User: The target is small nuclear ribonucleoprotein Sm D2 from Tubulinosematidae.

Target sequence: MFLEEYKDKLSYKEIRAYTKKILTEGPFKILHKAKRDQIKILINLKNNHKIYANILAYDKHFNLILINAIEIYKRKNKGKETTHKKLGNIFLRGDNVVLIVLIN

Starting minibinder, the first template: MKKKVVEIKAYSDEFEDMADQMQELLEEAYEKYGMKLPVFITPPQNPEEYEKGGIAIYIAYAADGEVYEIEYDKKEDTYTVYKILKN

In silico complex, binder last:
Amino acid sequence: MFLEEYKDKLSYKEIRAYTKKILTEGPFKILHKAKRDQIKILINLKNNHKIYANILAYDKHFNLILINAIEIYKRKNKGKETTHKKLGNIFLRGDNVVLIVLIN
Amino acid sequence: MKKKVVEIKAYSDEFEDMADQMQELLEEAYEKYGMKLPVFITPPQNPEEYEKGGIAIYIAYAADGEVYEIEYDKKEDTYTVYKILKN
């Protein structure tokens, strides 16, 4: 459960219900499942790189905090060879994301 | 009920190429039909059928909440995306 939106003294129950509803519907249902069940995801970025990771957190703008992240890309022209680069824990802006596939 | 949006020719059945082919499919859907990015794609909905060489079926959620189905047909070498219609 994430409570990142508020520290005000408004009703915690109301804030949690609203946040949970928004963050568990539509495409956020998929992100919620991936976070809750620690499902690995494969992310395609606009720069044609991929990231393989687990989700620690996300927001309504699809910004992600990723853990155990590995960047995957192919080197130029002879780049049939795939390169894996350990990134560890990273913040990823949602506007760089093209698609996310849940792996298993 | 679903309506075909776009279809592309598949060039690989390798797992490493799946995301690239899906991206090509979905970028075409964005360009031609306004499908919103990013897109969130489930694991296959029919893993048993897929393992037997059938059509792999994925559910895809677009950023605007619209729901799509992606099909990979190994025998026809095609990726197809359909919009799920809710009457």

All structures and binding changes here are computed predictions, unconfirmed by measurement.

Does A19H/D20E in the binder damage the interface?

Expert: Yes, predicted binding suffers badly. In the binder's first helix, A19 makes a backbone hydrogen bond to target N44, and D20 forms a salt bridge with target K50. The variant has no reliable pose. Glutamate keeps the charge but reaches farther, and histidine adds bulk, so either could disturb the fit.

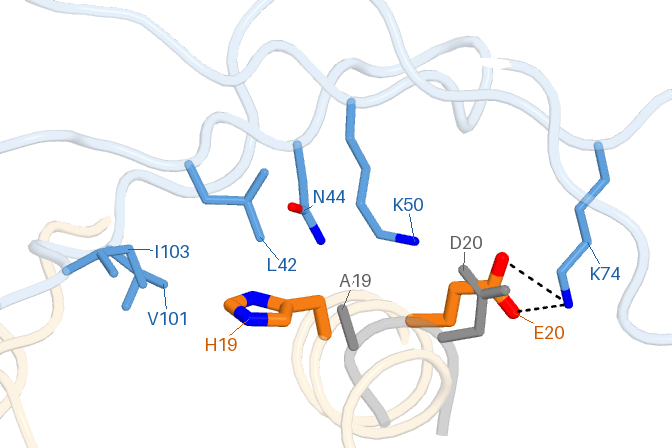
A19H/D20E near target N44 and K50, with old side chains gray, new ones orange and target residues blue. Dashes in these pictures mark polar contacts in a single prediction; the discussion ignores those that don't recur across predictions.

User: Would E27N bind better or worse than the template?

Expert: Worse, by prediction. Binder E27, on the same helix, only grazes target V98, and the variant cannot be placed with confidence. So faint a contact does not explain the loss.

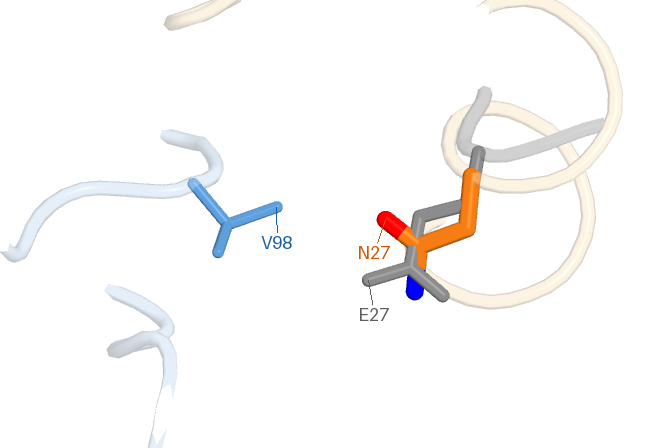
E27N beside target V98.

User: With D20S/G65Y, is binding tightened or loosened?

Expert: Greatly loosened in the prediction, with no dependable pose. Serine lacks the charge that pairs binder D20 with target K50, while tyrosine puts a large ring where strand residue G65 just brushes target P27. Either edit could be responsible.

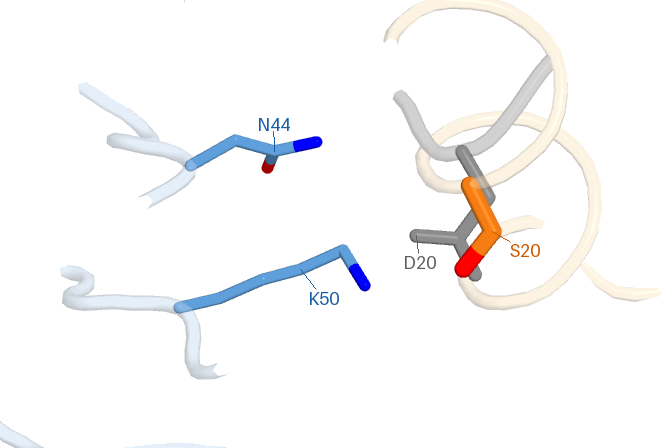
D20S laid onto the template's pose, near target N44 and K50.

User: Does E27L/A63Y harm the interface?

Expert: Yes, binding is expected to suffer. Binder E27 hardly reaches target V98, whereas loop residue A63 rests against target F62. Tyrosine might crowd that spot, but the variant's placement is uncertain and the edits' effects cannot be separated.

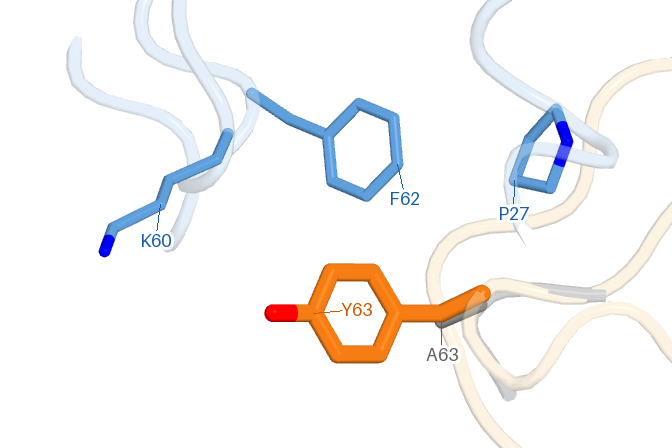
A63Y with target P27, K60 and F62.

User: Would A19G bind better or worse?

Expert: Worse than the template, as modelled. Glycine keeps the backbone hydrogen bond to target N44, and binder L26 gains packing on target L99. The cost may lie in losing alanine's methyl group, which fills a little space and favors a helix.

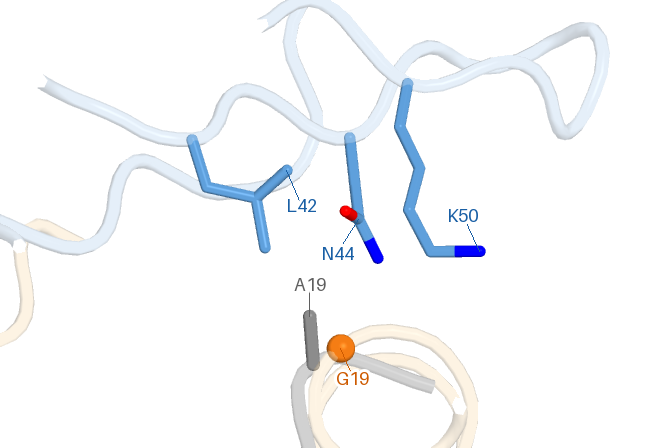
A19G with target L42, N44 and K50.

User: Does D17Y/I41M tighten or loosen binding?

Expert: It is predicted to loosen it, and no clear pose emerges. Tyrosine gives up the salt bridge from binder D17 to target K74. Binder I41 lies in the strand that pairs with the target, making backbone hydrogen bonds to I100 and L102 and packing on V101. Flexible methionine may support that strand less well than branched isoleucine, though neither edit is isolated.

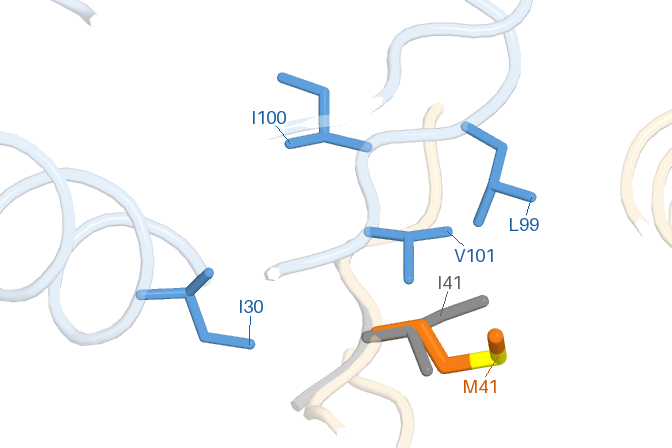
I41M with target I30, L99, I100 and V101.

User: Is A63M damaging?

Expert: Yes, computed binding weakens. Methionine contacts target F62 as alanine did, and binder Q23 gains packing on target L99, but binder P38 loses touch with F62. The longer side chain may interfere with the packing around that ring.

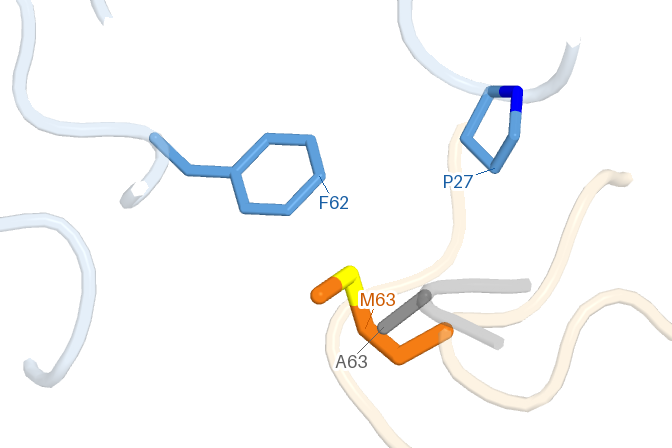
A63M beside target P27 and F62.

User: How does A19D compare with the template?

Expert: Predicted binding is far worse, with no trustworthy pose. Binder A19 sits close enough to target N44 for a backbone hydrogen bond, and a charged group may be hard to accommodate there. Given the glycine result, alanine's small, nonpolar, helix-favoring side chain seems to suit the site.

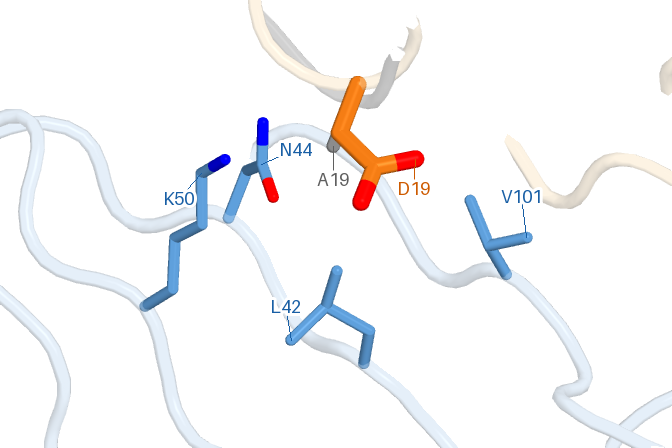
A19D among target L42, N44, K50 and V101.

User: With F40R/T42Q, is binding tighter or looser?

Expert: Much looser, the prediction suggests. Binder F40, on the pairing strand, nestles among target P27, I30, L31, F62 and I100, while loop residue T42 only skims target I30 and L102. The variant's position is unresolved. Arginine's charge in that hydrophobic pocket is the likelier cause, although T42Q may contribute.

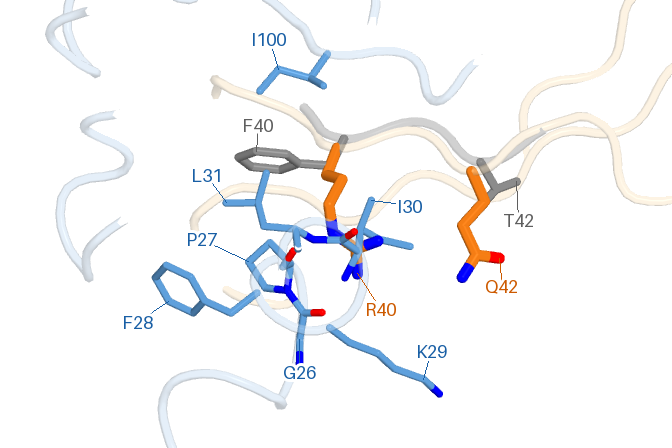
F40R/T42Q laid onto the template's pose, near target P27, I30, L31 and I100.

User: Does A63W hurt the interface?

Expert: Yes, modelled binding suffers. Tryptophan keeps alanine's contact with target F62 and also reaches target F28. That extra contact brings no net benefit, perhaps because this binder loop fits best with a small residue.

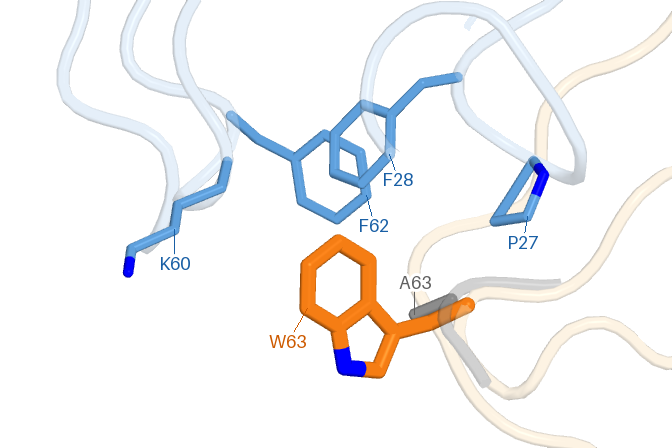
A63W with target P27, F28, K60 and F62.

User: Would L26Y bind better or worse?

Expert: Far worse, by prediction. Binder L26, in the first helix, makes only glancing contact with target L99, and the variant has no credible pose. A bulky ring with a polar tip might disturb how the helix packs, but the contacts alone do not explain so large a drop.

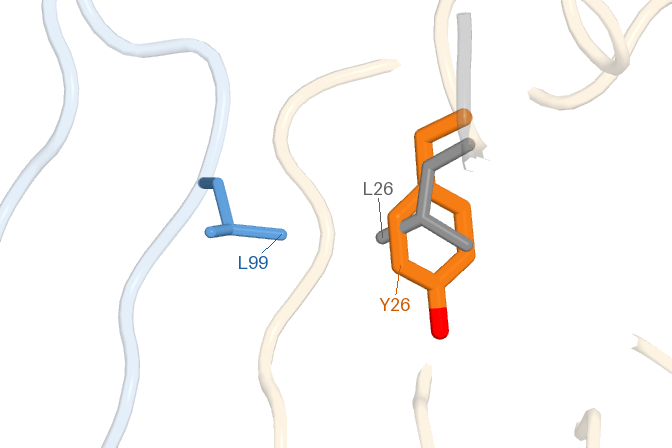
L26Y beside target L99.

User: Does Y30S/Y33D tighten or loosen binding?

Expert: It is predicted to tighten it, so this variant becomes the template. Both positions lie in the binder's first helix, and neither touches the target steadily before or after. Swapping aromatic rings for smaller polar groups may act through the binder's own structure, but the contacts reveal neither the cause nor which edit matters.

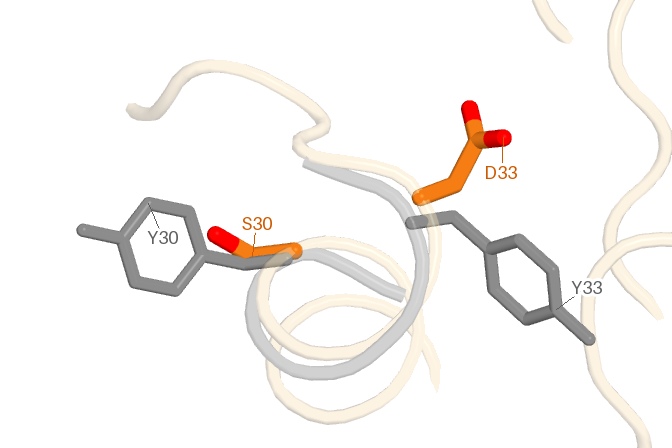
Y30S/Y33D, with no target residue close enough to draw.

User: Does Y61L/A62S damage the new template's interface?

Expert: Yes, predicted binding suffers severely. Binder Y61, on a strand, covers target G26, P27, K29 and I30; leucine instead meets L23, G26 and P27. Binder position 62 grazes target P27 either way.

The pose shifts. Binder Q23 gains hydrogen bonds to target N48 and the L45 backbone, and binder L26 packs on target L99. However, binder I41 loses its backbone bond to target I100, and binder F15 and A19 leave target I103 and L42, respectively. The broad tyrosine ring may help hold the binder in place, though A62S could share the blame.

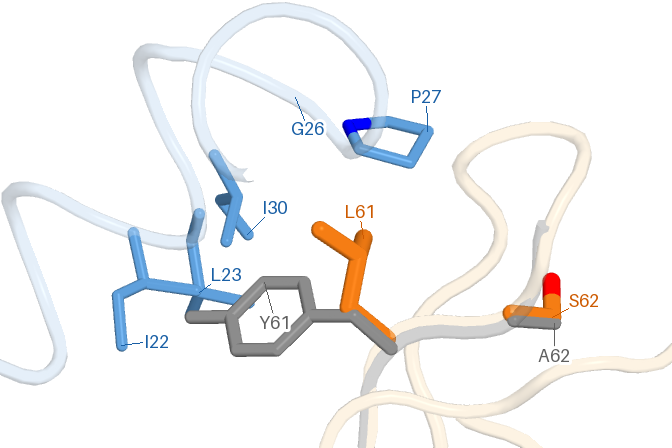
Y61L/A62S with the old binder laid onto the new pose, near target L23, G26, P27 and I30.

User: Would M35I bind better or worse than the template?

Expert: Better, as computed, and it is carried forward. Neither residue at this binder loop position has a lasting target contact. Nearby, binder L37 gains packing on target V98, while binder A19 loses its packing on target L42. Branched isoleucine may settle the loop leading into the pairing strand.

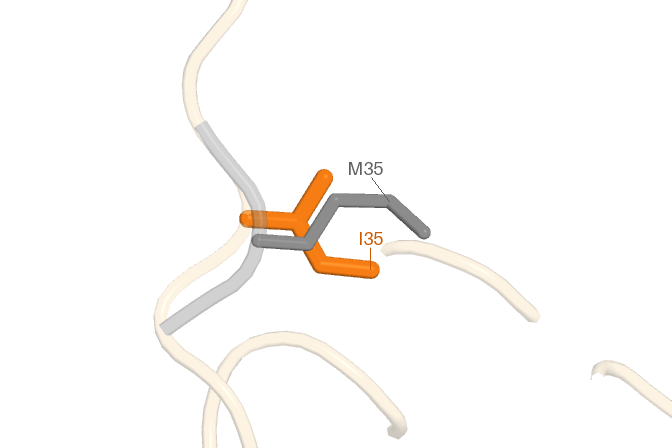
M35I with the old binder laid onto the new pose and no target residue close enough to draw.

User: With A63I, is binding tightened or loosened?

Expert: Loosened, in the model. Isoleucine still touches target F62, but binder P38 trades F62 for target V98, and binder L37 loses V98. Like methionine and tryptophan, it may simply be too large for this position.

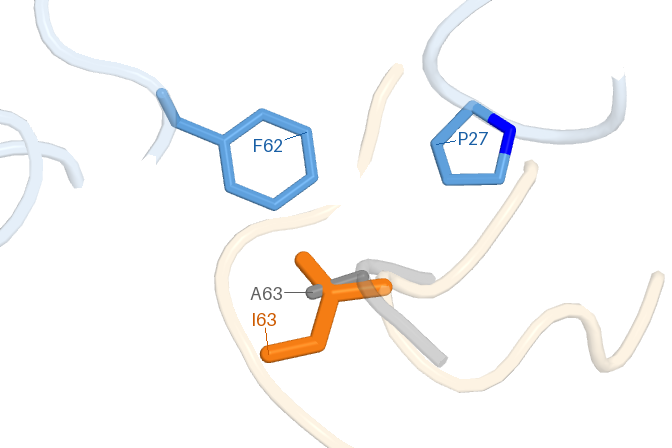
A63I beside target P27 and F62.

User: Is Q23V/F40M harmful?

Expert: Yes, binding is expected to weaken. At binder position 23, valine keeps the packing on target V98 and L99 and touches N44, but cannot make glutamine's hydrogen bond to it. Methionine retains binder F40's contacts with target P27, L31, F62 and I100, and adds I30.

Binder M22, L26 and V39 gain packing on target L99, while binder A19 loses its bond to target N44, L37 leaves target V98, and P43 leaves target N104. The added packing may not repay the lost hydrogen bonds or the rigid ring, but the edits remain entangled.

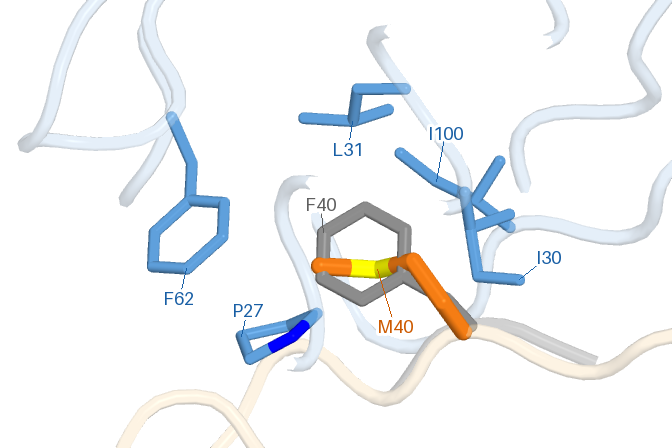
F40M among target P27, I30, L31, F62 and I100.

User: Does I84M bind better or worse?

Expert: Worse, by prediction. Binder I84, on a strand near the chain's end, packs against I22 and L23 of a target helix. Methionine makes no steady contact, suggesting that the compact, branched side chain holds this hydrophobic patch better.

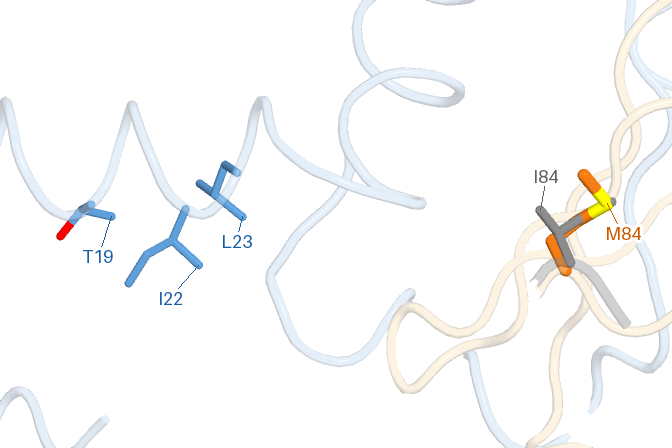
I84M near target T19, I22 and L23.

User: Does V39I/Q45V tighten or loosen binding?

Expert: Modelled binding loosens. Isoleucine keeps binder V39's backbone bonds to target V98 and I100 and adds packing on L99. Valine packs on target Y18, which binder loop residue Q45 only brushed. Binder E16 gains a backbone hydrogen bond to target K50, and binder I41 and I59 gain packing on target L99 and I22, respectively. Binder A19 loses its bond to target N44, which may outweigh these gains, though neither edit can be singled out.

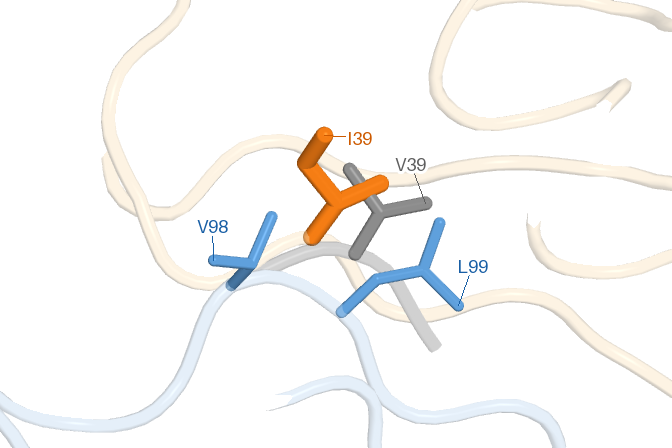
V39I beside target V98 and L99.

User: Which design is best overall?

Expert: The one carrying Y30S/Y33D/M35I, which has a confidently modelled interface and is predicted to bind far better than the start.

Final sequence: MKKKVVEIKAYSDEFEDMADQMQELLEEASEKDGIKLPVFITPPQNPEEYEKGGIAIYIAYAADGEVYEIEYDKKEDTYTVYKILKN

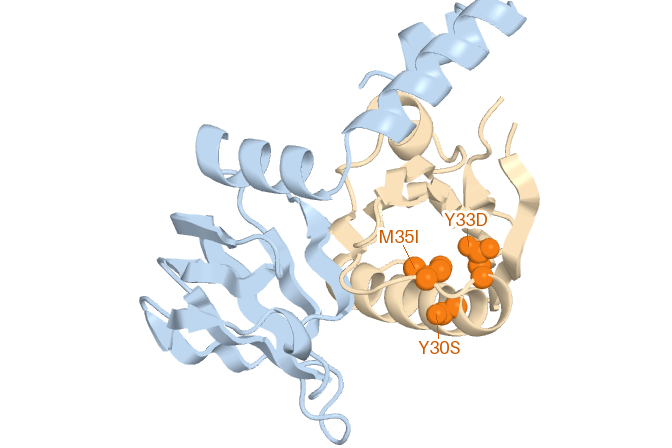
The final complex, with the target pale blue, the binder pale orange and side chains that differ from the start as orange spheres.

User: What does this target want from a binder?

Expert: The predictions favor a binder strand whose V39 and I41 pair through their backbones with target V98, I100 and L102. Hydrophobic side chains surround it: binder F40 fills the pocket of target P27, L31, F62 and I100, while binder L37, P38 and P43 pack at the strand's ends. Binder Y61 lays a ring across target E25, G26, P27 and I30, hydrogen-bonding to E25, and branched V67 and I84 cover target I22 and L23.

On the binder's helix, they favor alanine at 19, with D20 and Q23 as polar partners for target N44 and D20 also pairing with target K50. The gains come from positions without steady target contact: small polar residues at 30 and 33 together, and isoleucine at 35.

They disfavor enlarging binder A63, putting glycine or aspartate at 19, asparagine at 27, tyrosine at 26 or methionine at 84, and probably placing a charge at 40. Extra packing appears to be a poor trade when hydrogen bonds to target N44 or the paired strand are lost.